# Side-chain replacements in a nanobody against a 5'-nucleotidase

The target is a 5'-nucleotidase from Microbacteriaceae: MTRILVDLDDTIADWSSRYDSALNRTQGAENIPRSHQHESFDLTTGRTPAEKKIIHAIMAEHSFYAELQPITGAIRALQEMVMDGHEVFLVTSPWVSNPTCASDKLRWVEDHLGTEWSRRTIITSDKTMIRGDVLFDDKGEITGIATPTWTQILVSQPHNRHTEGLVRLRGWFNWREAVMEALK

The starting nanobody, numbered sequentially along its chain, is: QVQLQQSGGGLVQAGGSLRLSCAASGRTSRILSFGWFRQAPGKEREFVGGIHVLYSLTTYADSVRGRFTISRDDAKATVYLQMNSLKPEDTAVYYCATRDRSYYSPTGEAGYIWGQGTQVTVSS

A model of the two together, with the target as the first chain:
Amino acid sequence: MTRILVDLDDTIADWSSRYDSALNRTQGAENIPRSHQHESFDLTTGRTPAEKKIIHAIMAEHSFYAELQPITGAIRALQEMVMDGHEVFLVTSPWVSNPTCASDKLRWVEDHLGTEWSRRTIITSDKTMIRGDVLFDDKGEITGIATPTWTQILVSQPHNRHTEGLVRLRGWFNWREAVMEALK
Amino acid sequence: QVQLQQSGGGLVQAGGSLRLSCAASGRTSRILSFGWFRQAPGKEREFVGGIHVLYSLTTYADSVRGRFTISRDDAKATVYLQMNSLKPEDTAVYYCATRDRSYYSPTGEAGYIWGQGTQVTVSS
């Protein structure tokens, strides 16, 4: 039995597609990189003040985080983790400048997974303080005040394609293999 | 050495309810989870829902979430599927399944122990 920690945005909830769609509808966003072009986790590197304003406005949209689509295979993988007897928690960091972000994330969890999963959702700005065996997360560098108990499995996204030294998840259908490799 | 015995099922009109039971016997202390699957004629078997034994975390396929509920009888190693607001498309053979530590496969290949199946038929 393994405690598996799973991030939301761009791990099980398709943040990038929602963000790209919003950019495509926005005048003045023509030169803002779309998600496949991202070179780093930070969205604002190299952006003009006007472009930063657009990016932040999109991320501040009411219900932005509640409207994300599940990533292909992610919900099935979570169901499989339960059936395999793993202890599963969702662990997510809200963007604190969006006043509904945390509540919208919990609504997303309830809408796609149900109320019992909302009770197993941990909202924190520091994932290193959360005990577990494995963390699925797309962020290439996770820092905090503690030494993590978990081994990260890096969920592949364009912005982390150059990150080295972590087991990679390239699609949710292979999650078991990734866990086995990470716990070697 | 876990065996699953199913009971319940039958014919019901749309909008009705049924409760399925699945009793485990044998080395039940090693059971990690119970699941419910279903197979309609001409279709592949699909996941309906499951429950983690230790933490009682439930999960459901989208098509049944809100209508179906999984529960356990702590004393009898028995899991139930309460099916409400039934629709004709719920017509299928329903199987309970379990996974224990001796059947765990890191690759996810065939590691379930299956019950015998029970027919549920929902008429309009």

Nothing here rests on binding measurements; every structure and outcome is a prediction.

Round 1. The starting design, our first reference, receives serine in place of Thr59, a CDR2 residue resting against the target's Gln79, Val82 and Trp117. The predicted verdict on binding is strongly unfavorable. Serine keeps Gln79 and Trp117 but loses Val82, which suggests that threonine's methyl group fills useful space on this largely nonpolar patch.

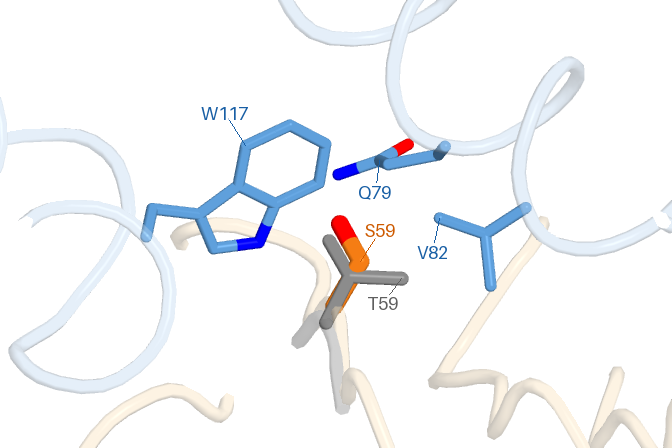
Serine in place of Thr59 near the target's Gln79, Val82 and Trp117, with the old side chain gray, the new one orange and target residues blue. Throughout, dashed lines are the polar contacts of just the one model drawn; a bond that most other predictions lack is treated as absent in the text.

Round 2. Lysine goes in place of Leu54, which lies in CDR2 against the target's Met1. In this variant, the binder's modelled hold on the target is stronger, and it becomes the reference. Lysine only grazes Met1, while a hydrogen bond to target Trp117 passes from the binder's Thr58 backbone to Thr59. The contacts do not clearly explain the gain, though a charged side chain may suit a partly exposed position.

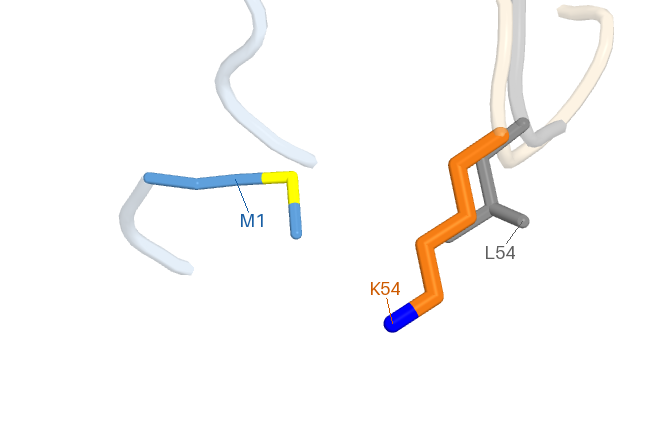
Lysine in place of Leu54, beside target Met1.

Round 3. Three replacements come together: asparagine in place of Gly35 in CDR1, glycine in place of Leu57 in CDR2, and arginine in place of Ser105 in CDR3. Gly35 and Ser105 brush the target's Met83 and Arg176, respectively, while Leu57 nestles among its Val82, Glu116, Trp117 and Arg120. With all three introduced, the forecast for binding is severe impairment. No reliable bound arrangement emerges. Lost leucine packing, crowding at position 35 or repulsion from target Arg176 could each contribute.

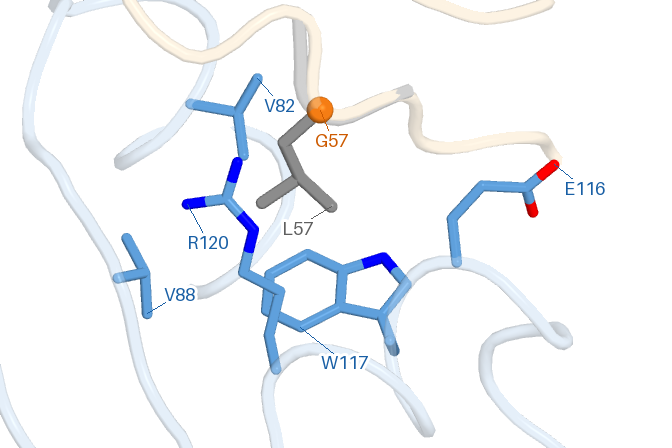
Glycine in place of Leu57, overlaid on the earlier design's pose, with target Val82, Val88, Glu116, Trp117 and Arg120.

Round 4. Arginine goes in place of Ser33, a CDR1 residue that sits against target Met83 and hydrogen-bonds to its backbone. With the reference as the baseline, this sharply lowers predicted affinity. The binder's position on the target becomes uncertain. Serine can make its bond at very close range, and a long, charged side chain probably cannot fit the same space.

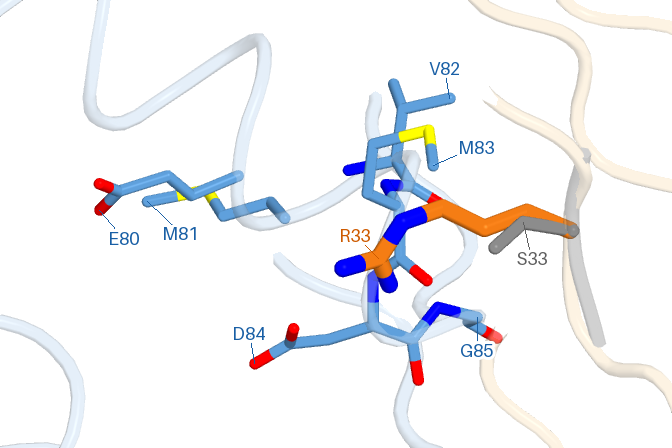
Arginine in place of Ser33, overlaid on the earlier design's pose, beside the target stretch from Glu80 to Gly85.

Round 5. Next is serine in place of Thr58, in CDR2, which has only glancing contact with the target's Glu116 and Trp117. The binder is expected to bind about as before, so threonine stays. Serine makes the same light contacts, suggesting that this methyl group, unlike its neighbor's at position 59, does little at the interface.

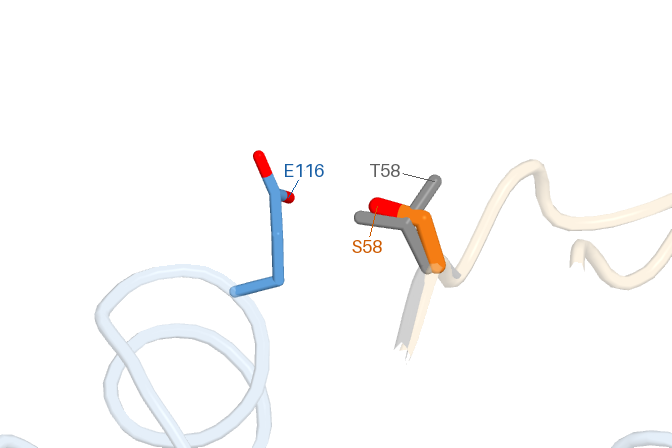
Serine in place of Thr58, near target Glu116.

Round 6. This round puts phenylalanine in place of Tyr55, a CDR2 residue that leans on target Glu87 and hydrogen-bonds through its backbone to target Arg120. The computed verdict on binding is neutral, and tyrosine is retained. Both interactions survive, as one would expect if they depend on the ring and main chain and have no need of the hydroxyl.

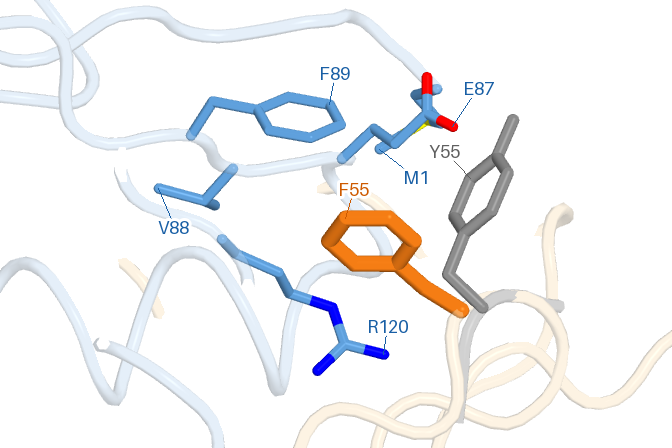
Phenylalanine in place of Tyr55, with target Glu87, Val88, Phe89 and Arg120.

Round 7. Threonine goes in place of Ile51, a CDR2 residue just within reach of the target's Val82 and Met83. The variant's predicted hold on the target is essentially unchanged, and the reference stands. Threonine skims Val82 alone. Isoleucine probably contributes too little contact for a smaller, more polar substitute to matter.

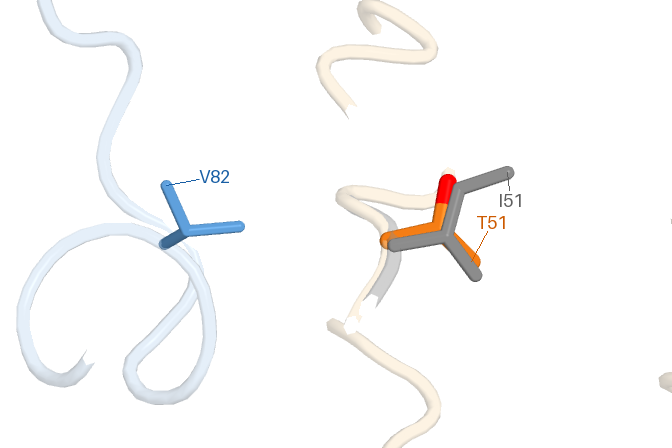
Threonine in place of Ile51, near target Val82.

Round 8. Here we have phenylalanine in place of Thr59, which contacts the target's Gln79, Val82 and Trp117 and now also hydrogen-bonds to that tryptophan. With phenylalanine introduced, the prediction is a large impairment of binding. The ring reaches target Ile75, Leu78 and Leu113 and keeps Gln79 and Trp117, but loses Val82 and the hydrogen bond. Binder Thr58 regains its backbone bond to Trp117, yet Leu57 leaves Val82, and the framework's Tyr60 and Arg65 lose their bonds to target Gln79 and Asp111. A rigid ring seems to buy its new contacts by displacing its neighbors.

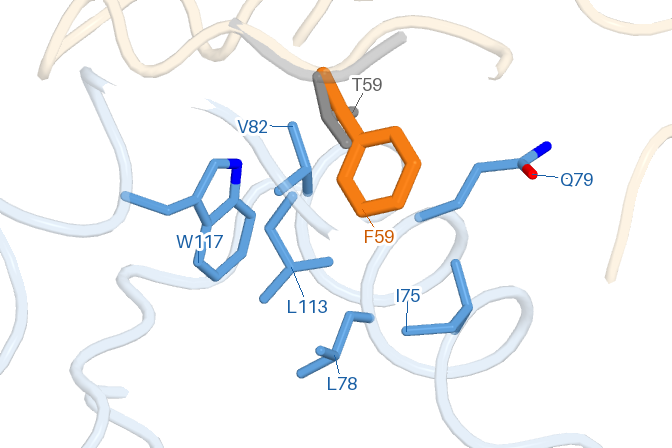
Phenylalanine in place of Thr59, among target Ile75, Leu78, Gln79, Val82, Leu113 and Trp117.

Round 9. Serine goes in place of Arg30, a CDR1 residue with no lasting contact with the target. Against the reference, this keeps computed affinity near baseline, and it is not adopted. Serine makes no consistent contact either, so the position probably lies outside the binding surface.

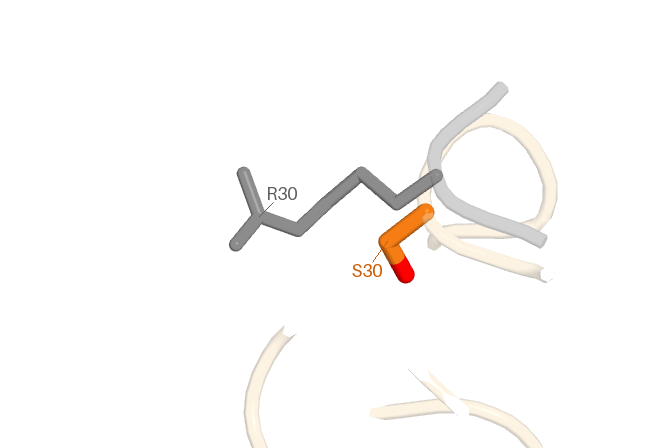
Serine in place of Arg30, with no target residue near enough to draw.

Round 10. In CDR3, aspartate goes in place of Tyr104, which lightly touches target Asp84. The binder is predicted to bind about as readily as before, and tyrosine stays. Aspartate does not engage the target. Binder Arg99 loses its salt bridge to Asp84 but also escapes the like charge of target Arg176, while binder Tyr112 gains a hydrogen bond to Asp84. These changes may roughly cancel.

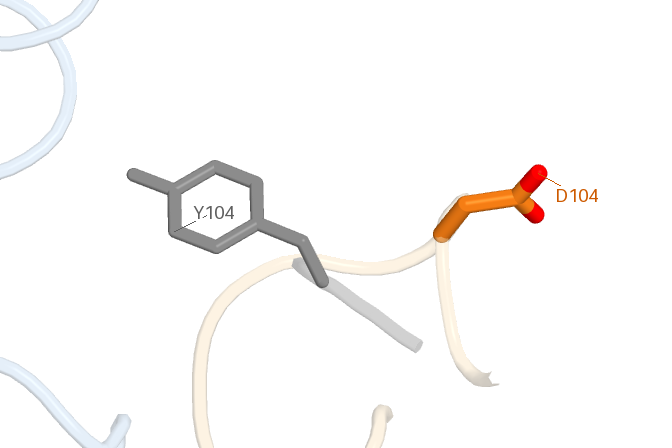
Aspartate in place of Tyr104, with the old binder overlaid on the new pose and no target residue near enough to draw.

Round 11. The replacement is histidine in place of the binder's Tyr112, a CDR3 residue lying against target Met83. The modelled verdict on binding is heavily unfavorable. Histidine hardly reaches Met83. Binder Tyr55 gains a hydrogen bond to the backbone of target Val88, but Leu57 loses target Arg120 and Thr59 loses its bond to target Trp117. Methionine sits well against aromatic faces, and the smaller, more polar ring probably covers it poorly.

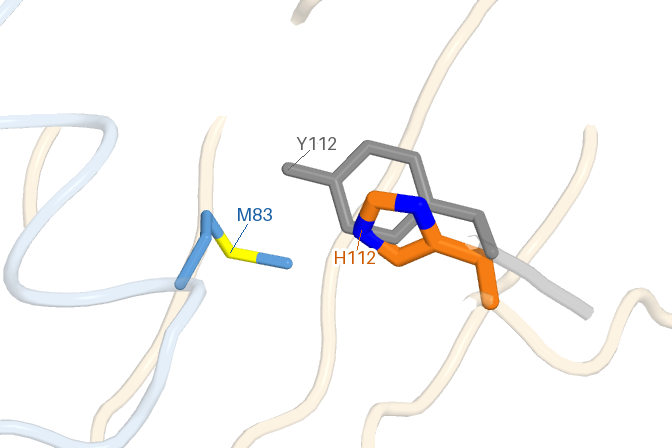
Histidine in place of the binder's Tyr112, beside target Met83.

Round 12. Serine goes in place of His52, a CDR2 residue that presses on target Gly85 and hydrogen-bonds to the backbone of Gly85 and His86. This variant's predicted hold on the target is stronger, making it the new reference. Serine gives up those interactions and merely brushes target Val82. Binder Tyr55 now settles against target His86, and the bond to target Trp117 returns from Thr59 to the Thr58 backbone, while Leu32 and Leu57 lose target Gly85 and Glu116, respectively. Removing bulk may let CDR2 seat more comfortably, outweighing the lost bonds.

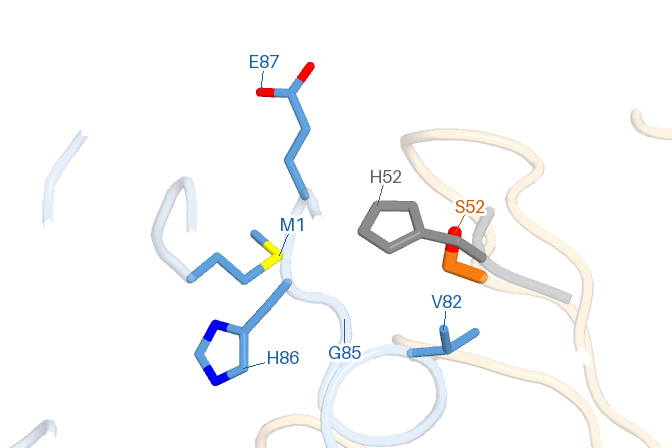
Serine in place of His52, with target Val82, Gly85, His86 and Glu87.

Round 13. This round combines tyrosine in place of Phe34, methionine in place of Tyr55 and glutamate in place of Arg99. Phe34, in CDR1, grazes target Met83; Tyr55 lies against target His86 and Glu87; and Arg99, in CDR3, forms a salt bridge with target Asp84 while sitting close to target Arg176. With these introduced, binding is expected to suffer greatly. Tyr34 still grazes Met83, Met55 trades His86 for target Phe89, and Glu99 only skims Met83 and Asp84. Binder Lys54 gains a salt bridge to Glu87, while Leu57 loses target Val82. Putting a negative charge beside Asp84 is a plausible cause, but the replacements cannot be judged separately.

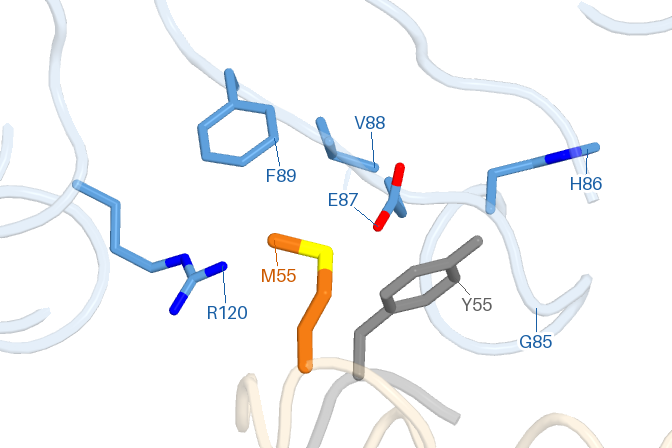
Methionine in place of Tyr55, with target His86, Glu87, Phe89 and Arg120.

Round 14. Alanine goes in place of Gly50, a CDR2 residue in marginal contact with target Met83. Relative to the reference, predicted affinity stays at about baseline, so glycine remains. The new methyl group meets Met83, but the framework's Phe47 loses that contact, and Arg65 loses its bond to target Asp111. One contact with the methionine appears simply to replace another.

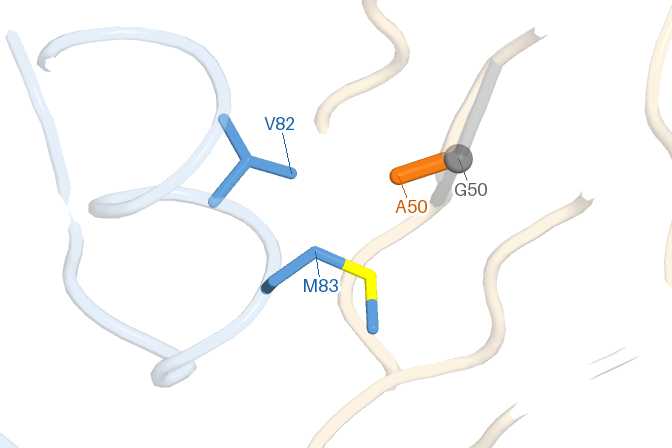
Alanine in place of Gly50, beside target Val82 and Met83.

Round 15. Now comes leucine in place of Ser52, which only just reaches target Val82. The binder is predicted to bind far less readily. Leucine presses against target Gly85 and His86, and binder Tyr55 loses His86 while gaining a hydrogen bond to target Glu87. Binder Leu32 shifts from target Met1 and Asp84 to Gly85. Much of this resembles the arrangement with histidine, supporting the idea that bulk at position 52 obstructs a better fit.

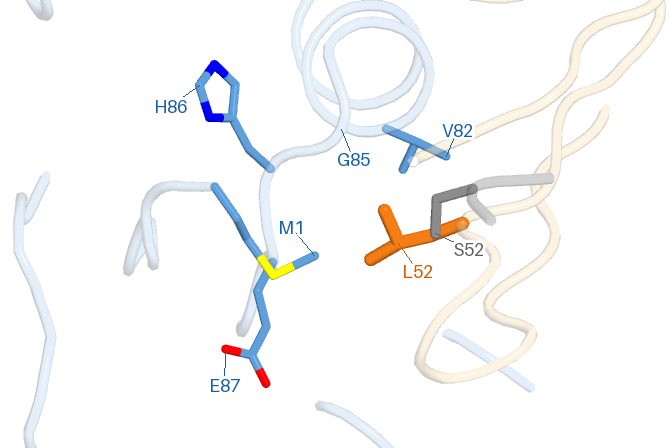
Leucine in place of Ser52, with target Val82, Gly85, His86 and Glu87.

Round 16. Glutamine goes in place of Thr59, which in this reference rests on the target's Gln79 and Val82. The predicted verdict on binding is unfavorable. Glutamine hydrogen-bonds to the backbone of target Ile75 and Gln79 and contacts Leu78 and Trp117, but loses Val82. Binder Arg65 also lets go of target Asp111 and His112. The new bonds may not repay the cost of burying an amide among nonpolar groups. Serine and phenylalanine lost Val82 here too.

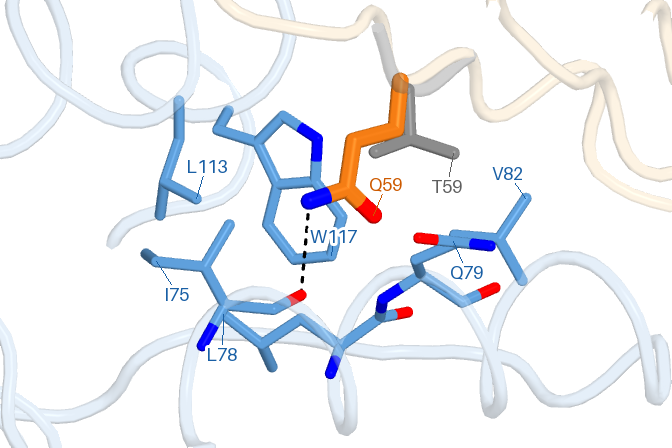
Glutamine in place of Thr59, among target Ile75, Leu78, Gln79, Val82 and Trp117.

Round 17. Glycine in place of Leu57 is now tried alone, removing a side chain that sits among the target's Val82, Val88, Trp117 and Arg120. The variant's computed hold on the target is weaker. Only faint contact with Val82 and Arg120 remains, probably leaving a hydrophobic hollow unfilled. The penalty is milder than in round 3, hinting that the other replacements there added harm, although the reference has since changed.

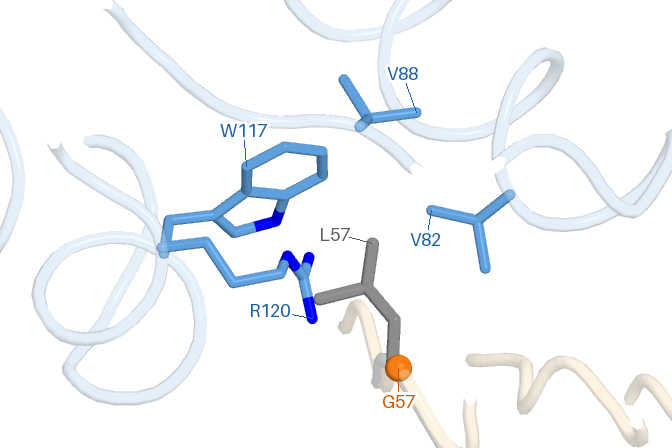
Glycine in place of Leu57, with target Val82, Val88, Trp117 and Arg120.

Round 18. The replacements are alanine in place of Gly50, leucine in place of Thr59 and proline in place of Ala110. Gly50 skims target Met83, Thr59 rests on target Gln79 and Val82, and Ala110, in CDR3, has no persistent contact. With all three introduced, the prediction for binding is improvement, and the variant becomes the reference. Ala50 again takes over Met83 from binder Phe47, and Pro110 meets target Arg176. Leu59 keeps Gln79 and Val82 while adding target Leu78, Leu113 and Trp117, and binder Thr58 gains hydrogen bonds to target Glu116. Leucine may fill the patch with less disruption than phenylalanine. Alanine alone was neutral, but the contributions of leucine and proline cannot be separated.

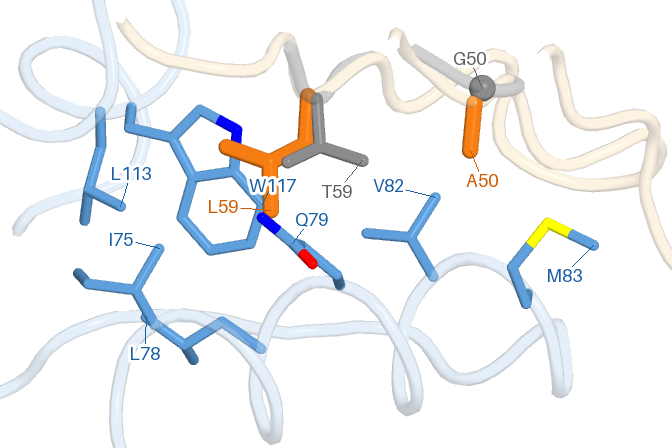
Leucine in place of Thr59 and alanine in place of Gly50, with target Leu78, Gln79, Val82, Met83, Leu113 and Trp117.

The best design overall is that of round 18, carrying Ala50, Ser52, Lys54, Leu59 and Pro110. Its interface is modelled with confidence, and it is predicted to bind far better than the start.

Its sequence is: QVQLQQSGGGLVQAGGSLRLSCAASGRTSRILSFGWFRQAPGKEREFVGAISVKYSLTLYADSVRGRFTISRDDAKATVYLQMNSLKPEDTAVYYCATRDRSYYSPTGEPGYIWGQGTQVTVSS

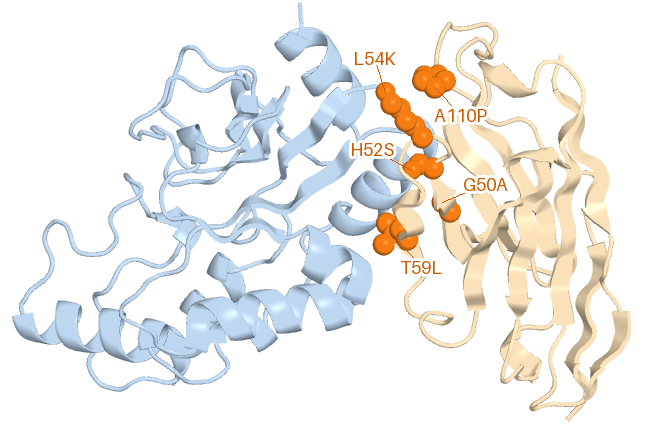
The whole final complex, with the target pale blue, the binder pale orange and side chains that differ from the start as orange spheres.

The predictions favor a binder that covers the nonpolar surface formed by the target's Leu78, Val82, Met83, Leu113 and Trp117. On the binder, that means leucine at 57 and a branched side chain at 59 that keeps contact with Val82, with leucine present in the best combination. Around target Met83, they favor small Ser33 bonding to the backbone and the broad ring of Tyr112. Position 52 does best small, and position 54 prefers lysine to leucine. The best design also retains polar links from Thr58 to target Glu116 and Trp117, from Arg65 to the target backbone at Asp111 through Leu113, and from Arg99 to target Asp84, although that salt bridge can be lost without a net penalty.

The predictions argue against arginine at binder position 33, bulk at 52, glycine at 57, histidine at 112, and serine, glutamine or phenylalanine at 59. Positions 30, 51, 58 and 104 tolerate the replacements tried, as does 55 when it keeps its ring. Throughout, a close, uncrowded fit appears to matter more than extra hydrogen bonds.